Mutations in a minibinder directed at a bacterial DUF2203 family protein

This site asks a binder to cover aliphatic side chains on a largely helical surface while accommodating the acidic, basic and amide groups around them. The target is a bacterial DUF2203 family protein, possibly a single domain of it, and the binder is a 93-residue minibinder.

Target sequence: MRKLFTLEEANQTLPLVRKIASRIVEEGRRLEGLAGIGPDSPKRGKIESRRQGHIKQLNSLGCEWQSIGMDRGQVDFPSKIANRSVILCWRPGERIIKKYREPSEGISHTHILPRNGVTY

Starting binder sequence: DDDDEEEDEEEEEEKEIQFVMLERRLFEEFQANPDGDEEQIRRIVKIVRIIMEVLGISLEDVKRFFKRVMRKYNSPKLDRHLREVLRLLERDQ

The predicted pose of the binder on its target:
Amino acid sequence: MRKLFTLEEANQTLPLVRKIASRIVEEGRRLEGLAGIGPDSPKRGKIESRRQGHIKQLNSLGCEWQSIGMDRGQVDFPSKIANRSVILCWRPGERIIKKYREPSEGISHTHILPRNGVTY
Amino acid sequence: DDDDEEEDEEEEEEKEIQFVMLERRLFEEFQANPDGDEEQIRRIVKIVRIIMEVLGISLEDVKRFFKRVMRKYNSPKLDRHLREVLRLLERDQ
């Protein structure tokens, strides 16, 4: 059964998610640094393994990492608003979750959540 | 010197915030499935392990937290499930 977050629950999870996301970003930056030095397969493999481990941690919390670049991305929280399935979207650097999208939409196509916060 | 004490207090506050969130999650999981099952317990174990690893929370801190939850709700079924979660956490260490 897939976990669905309320907006309140997702925002309360952010302190934990933020730390995990920053680790994903840090490992991504390390990978980009190695692209200019040449392929060191064991070193690259170890960094990518750690990065994937952090992504799996998000998956275990019910979230999904959407890569925008090696050191950039978005965390998706499956949710439901007004009995419709939506995906809450958060990017590192944002203080709270302000955006959502329909499940059929791509990660760059987001909408602003209603200001009222009534859903929680 | 004082800076070191402030950092320790901030760390402790962060841990307490996450424990409040974990308590709410445990309550929701318990309400959704009061008798509990193997899948629910494993899910909780995964979440607690992530919190421990990411925030540097010790198993002893988790034990203290679970004792507070057990006392607050006074539920033999919840106590049983939390003890099972603790057993699995200890086994994985």

Every structure and binding effect described here is predicted by computation, not measured.

In the starting design, binder helix 1 forms salt bridges from Glu14 to target Lys19 and from Arg24 to target Glu8. Binder helix 2 lays Ile47, Ile50 and Val54 across a patch that includes target Leu16, Ile20 and Leu61. All mutations are in the binder, and each mutant is made from and compared with the best design so far, called the parent.

(1) According to the prediction, the Glu14→Trp/Arg25→Gln mutant binds the target worse than the parent. In the parent's helix 1, Glu14 pairs with target Lys19, and Arg25 lies against target Lys3 despite their like charges. The mutant cannot be placed reliably on the target, so its contacts are unknown, although losing the salt bridge may contribute. The starting design remains the parent.

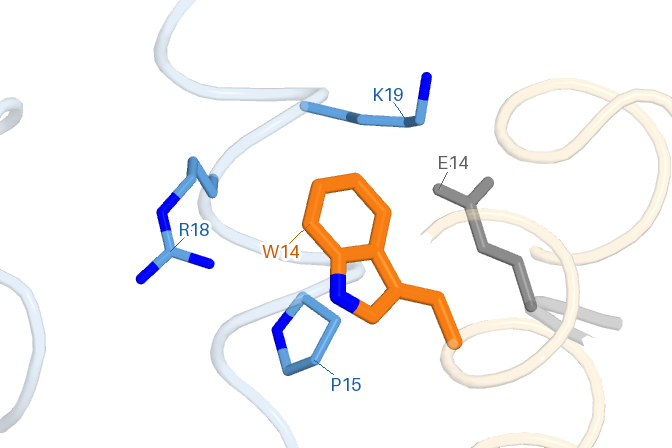
Glu14→Trp, with the old side chain in gray, the new one in orange, and target Pro15, Arg18 and Lys19 in blue. Dashes in these pictures mark polar contacts in a single prediction; the text goes by what most predictions agree on, which may be fewer bonds.

(2) Met21→Leu/Leu55→Glu, applied to this binder, yields a looser predicted binder. In the parent, Met21 of helix 1 rests on target Gln12, and Leu55 of helix 2 on target Lys19. Glutamate could in principle pair with that lysine, but no dependable binding geometry emerges. A charge may be poorly tolerated so near the aliphatic patch, though either mutation could be responsible. Neither is kept.

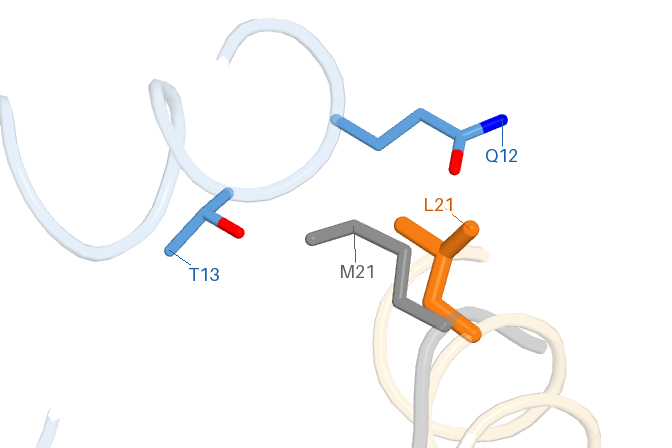
Met21→Leu beside target Gln12 and Thr13, with the mutant superimposed on the parent's pose.

(3) Ile17→Leu/Met21→Phe is predicted to be favorable for binding. In binder helix 1, Ile17 has no lasting target contact, whereas Leu17 grazes target Gln12 and Pro15. Phe21 lies on target Thr13, where Met21 meets target Gln12, and binder Glu28 gains a salt bridge with target Lys3. The broad, rigid ring may seat the helix better, but its effect is not isolated. This mutant becomes the parent.

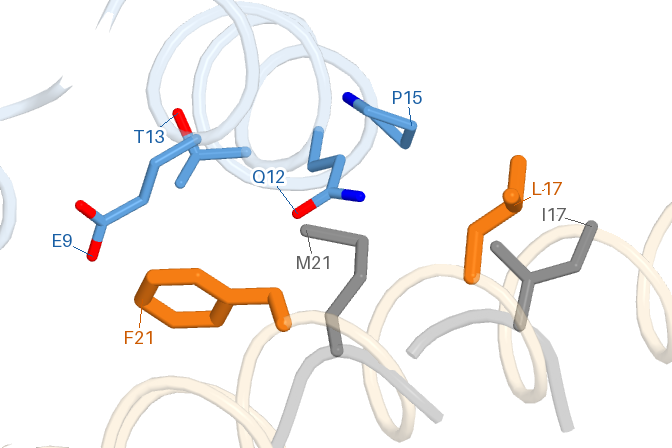
Ile17→Leu/Met21→Phe with target Glu9, Gln12, Thr13 and Pro15.

(4) Judged against the parent, Arg24→Leu/Ile47→Asp confers greatly diminished predicted binding. Arg24 in binder helix 1 pairs with target Glu8, lies along target Glu9 and hydrogen-bonds to target Gln12, while binder Ile47 brushes target Ser60 and Leu61. The mutant has no well-defined bound position. Leucine cannot supply arginine's polar interactions, and aspartate is probably costly to desolvate beside a leucine. The parent is retained.

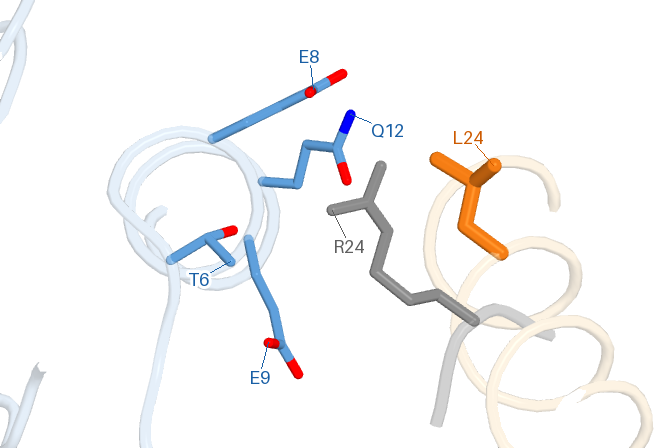
Arg24→Leu with target Thr6, Glu8, Glu9 and Gln12.

(5) If Glu14→Gln/Glu53→Tyr is applied, binding is expected to go down. Binder position 14 exchanges a marginal contact with target Lys19 for packing against target Pro15. In binder helix 2, the Glu53 hydrogen bond to target Gln57 gives way to a tyrosine that only skims target Arg23 and Gln57. That loss plausibly outweighs the new packing, and the mutant is set aside.

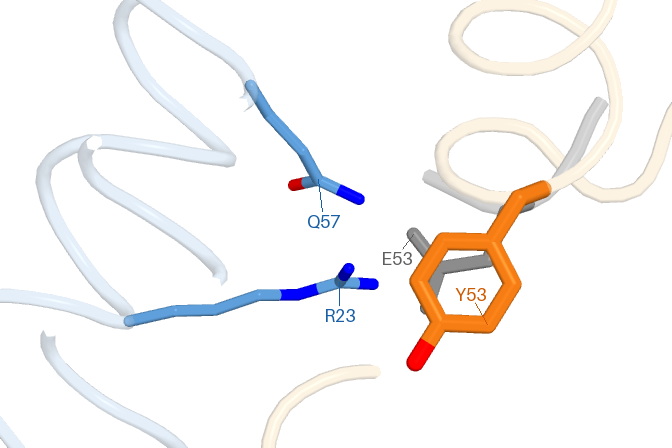
Glu53→Tyr near target Arg23 and Gln57.

(6) The prediction has the Glu14→Asp/Ile41→Val mutant binding better than the parent. Binder Asp14 settles against target Pro15, replacing the faint Glu14 contact with target Lys19. Binder Leu17 and Gln18 also gain packing, on target Gln12 and Pro15 respectively. The shorter acid may let helix 1 fit more closely. Position 41 in binder helix 2 has no persistent target contact with either side chain, but could act indirectly. Both mutations are carried forward.

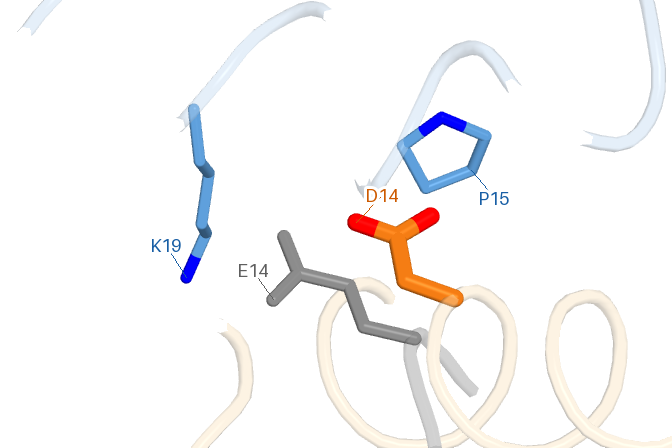
Glu14→Asp with target Pro15 and Lys19.

(7) Applying Asp14→Glu/Arg25→Lys yields a much looser binder in the model. The parent's Asp14 and Arg25 contact target Pro15 and Lys3 respectively, while the mutant's placement is too uncertain to assign contacts. Both charges are conserved, so length or shape presumably matters. Earlier parents adopt a defined pose with Glu14, which casts suspicion on Lys25 without proving it responsible. The parent is unchanged.

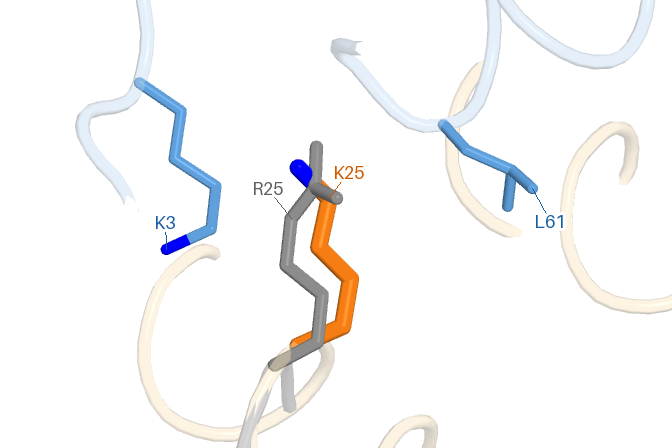
Arg25→Lys with target Lys3 and Leu61.

(8) Arg24→Glu/Ile50→Met is computed to be strongly unfavorable for binding. Binder Arg24 hydrogen-bonds to target Thr6 and lies along target Glu9, whereas Glu24 scarcely reaches target Gln12. Met50 keeps the Ile50 contacts with target Leu16, Gln57 and Leu61 and adds target Ile20. However, binder Phe21 and Ile47 lose their packing on target Glu9 and Leu61, and binder Glu53 its hydrogen bond to target Gln57. Repulsion from the target's glutamates may unsettle the whole interface. Neither mutation is kept.

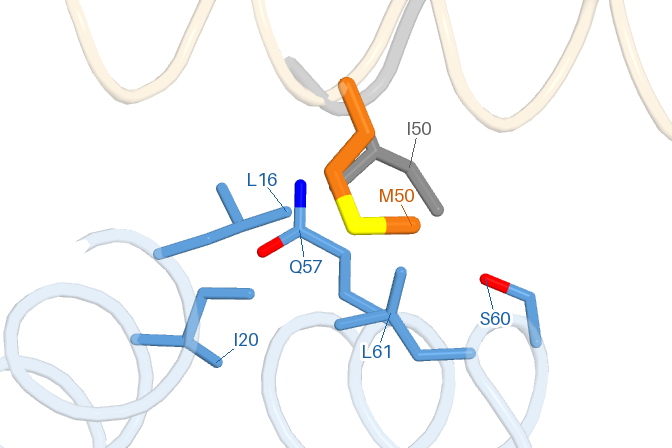
Ile50→Met among target Leu16, Ile20, Gln57, Ser60 and Leu61.

(9) Relative to the parent, Ile47→Gln/Ile50→Asn confers sharply diminished modelled binding. Both binder isoleucines contact target Leu61, and Ile50 also covers target Leu16 and Gln57. With amides in their place, no credible complex is obtained. Burying polar groups against hydrocarbon leaves their hydrogen bonds unsatisfied, which probably explains the loss. The parent stands.

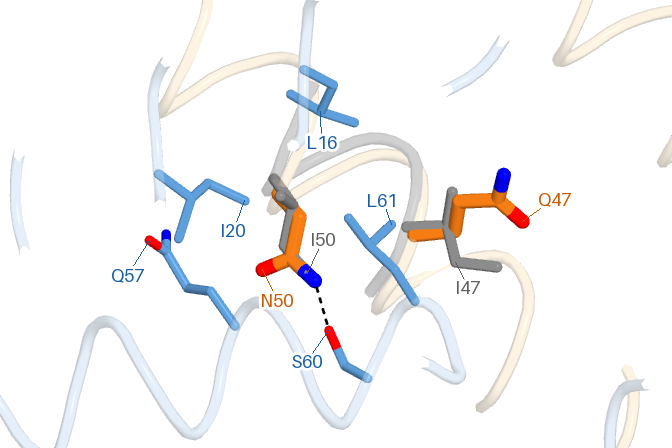
Ile47→Gln/Ile50→Asn with target Leu16, Ile20, Gln57, Ser60 and Leu61.

(10) If Arg25→Ile/Ile50→Phe is introduced, predicted binding falls steeply. The parent's Arg25 meets target Lys3, and its Ile50 sits among target Leu16, Gln57 and Leu61, but the mutant's contacts cannot be resolved. Phenylalanine preserves hydrophobicity and may simply be too bulky, although losing the arginine could equally account for the result. The mutant is discarded.

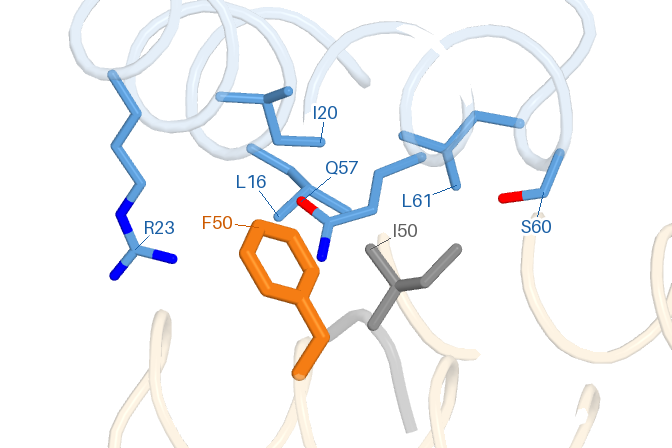
Ile50→Phe with target Leu16, Ile20, Arg23, Gln57, Ser60 and Leu61.

(11) According to the prediction, the Arg24→Glu/Arg25→Asn mutant binds far worse than the parent. Binder position 24 gives up target Thr6 and Glu9 for a glancing contact with target Gln12. Binder Asn25 only brushes target Lys3 and Glu9, where arginine packs against Lys3. Replacing these cations with an acid and an amide probably suits the neighborhood of target Glu8 and Glu9 poorly. Both arginines stay.

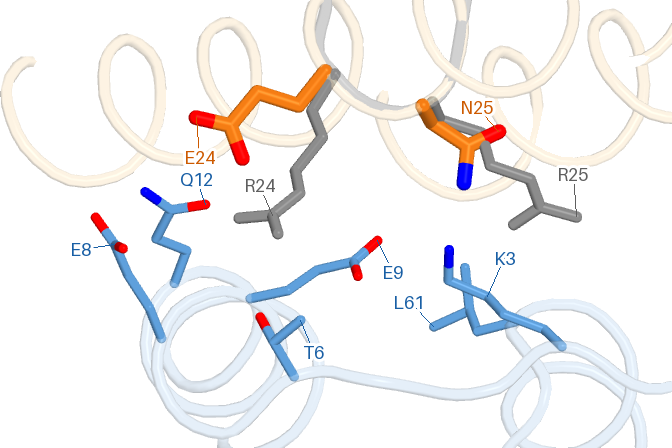
Arg24→Glu/Arg25→Asn with target Lys3, Thr6, Glu8, Glu9, Gln12 and Leu61.

(12) Ile50→Val/Val54→Leu, applied to the parent, is expected to yield a much looser binder. In helix 2, the smaller Val50 keeps target Leu16 and Leu61 but loses target Gln57. The larger Leu54 keeps target Lys19 and Ile20, leaves target Leu16, and gains packing and a backbone hydrogen bond with target Arg23. The binder shifts, gaining contacts such as an Asp14 salt bridge to target Lys19, while its Leu17 and Gln18 lose interactions with target Gln12. Redistributing aliphatic bulk apparently produces a poorer fit, and the parent is retained.

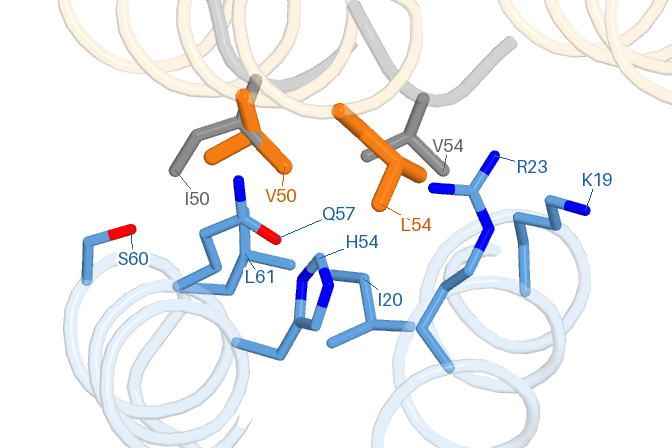
Ile50→Val/Val54→Leu with target Lys19, Ile20, Arg23, His54, Gln57, Ser60 and Leu61.

(13) Arg24→Leu/Glu53→Lys is unfavorable for predicted binding. Binder Leu24 lacks the arginine's contacts with target Thr6 and Glu9 and only grazes target Gln12. Binder Glu53 pairs with target Arg23 and hydrogen-bonds to target Gln57, whereas Lys53 finds no stable partner, perhaps because that arginine repels it. Binder Leu17 also loses its packing on target Gln12. Neither mutation is adopted.

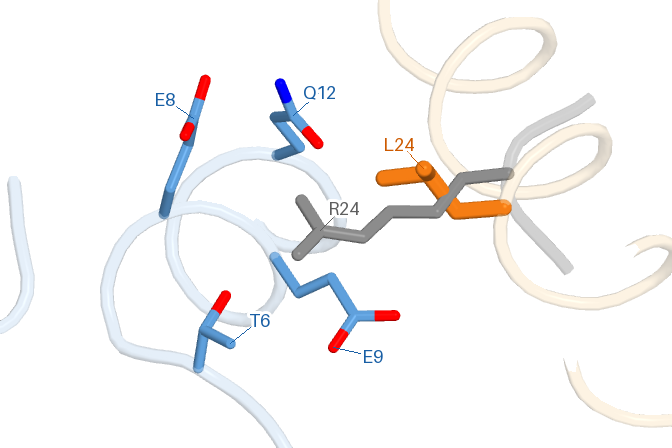
Arg24→Leu beside target Thr6, Glu8, Glu9 and Gln12.

(14) Judged against the parent, Ala32→Asp/Leu55→Met confers greatly improved predicted binding. Binder Met55 retains the leucine's contacts with target Leu16 and Lys19 and extends to target Pro15, as a flexible, unbranched chain may more easily do. Position 32 in binder helix 1 has no sustained target contact before or after. Binder Gln18 and Ile50 lose packing on target Pro15 and Leu16 respectively, so the contacts do not fully explain so large a gain. This mutant becomes the parent.

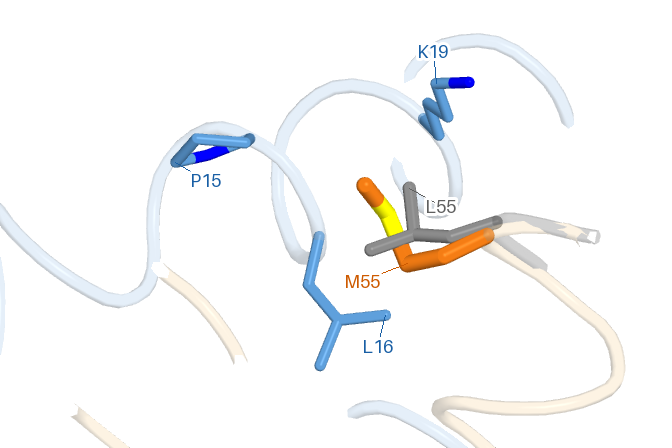
Leu55→Met with target Pro15, Leu16 and Lys19.

(15) If Glu28→Ser/Glu29→Tyr is applied, binding is predicted to stay about flat. In binder helix 1, Ser28 replaces a salt bridge to target Lys3 with a hydrogen bond and removes a like charge near target Glu9. Tyr29 leans on target Lys3, whereas Glu29 has no regular partner. Other contacts appear, including binder Gln18 with target Thr13 and binder Ile50 with target Leu16, but gains and losses seem to cancel. The parent is kept.

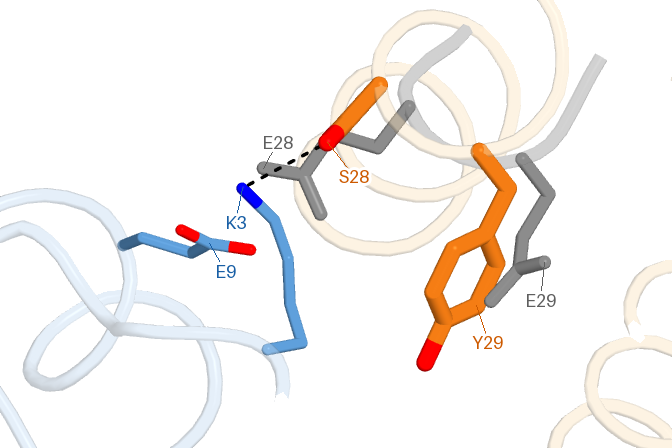
Glu28→Ser/Glu29→Tyr with target Lys3 and Glu9.

(16) By the prediction, the Lys46→Asn/Ile50→Gln mutant binds far worse than the parent. In the parent's helix 2, Lys46 rests on target Ser60, and Ile50 on target Gln57 and Leu61. No reliable arrangement is found for the mutant. An amide at position 50 again seems ill matched to the aliphatic patch, though shortening residue 46 may contribute. Neither mutation is carried forward.

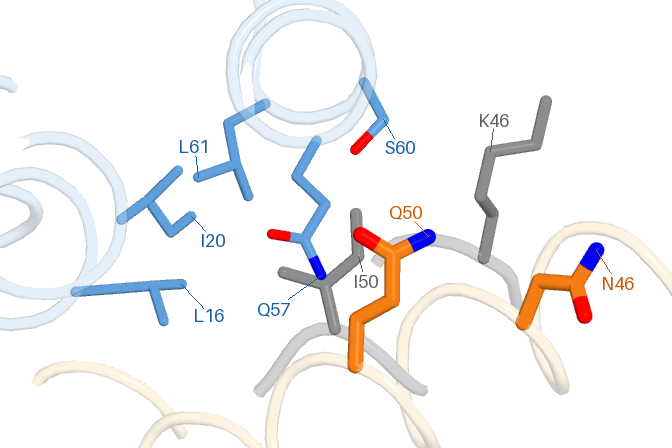
Lys46→Asn/Ile50→Gln with target Leu16, Ile20, Gln57, Ser60 and Leu61.

The best design overall is mutant 14, which differs from the start by Glu14→Asp/Ile17→Leu/Met21→Phe/Ala32→Asp/Ile41→Val/Leu55→Met. It is predicted to bind far better than the starting design, and its interface is modelled with confidence.

Final binder sequence: DDDDEEEDEEEEEDKELQFVFLERRLFEEFQDNPDGDEEQVRRIVKIVRIIMEVMGISLEDVKRFFKRVMRKYNSPKLDRHLREVLRLLERDQ

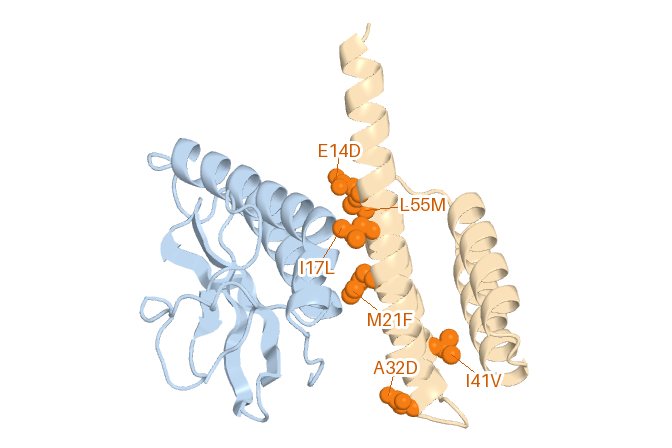
The whole final complex, with the target in pale blue, the binder in pale orange and side chains that differ from the start as orange spheres.

For this target, the predictions favor closely fitted nonpolar side chains on binder helix 2. Ile47 and Ile50 cover target Leu61, Val54 covers target Leu16, Lys19 and Ile20, and Met55 reaches target Pro15. Beside them, an acid at binder position 53 engages target Arg23 and Gln57.

On binder helix 1, they favor a short acid at 14 against target Pro15, leucine at 17 against target Gln12 and Pro15, and phenylalanine at 21 over target Glu9 and Thr13. Arginine is preferred at 24, facing target Thr6, Glu8 and Glu9, and at 25, where it hydrogen-bonds to the backbone of target Leu61 despite the nearby charge of target Lys3. Binder positions 28 and 29 appear more tolerant.

The predictions argue against replacing either arginine, putting polar groups at binder position 47 or 50, resizing Ile50 or Val54, or removing the acid at 53. Because every mutant combines two mutations, these single-position preferences remain inferences.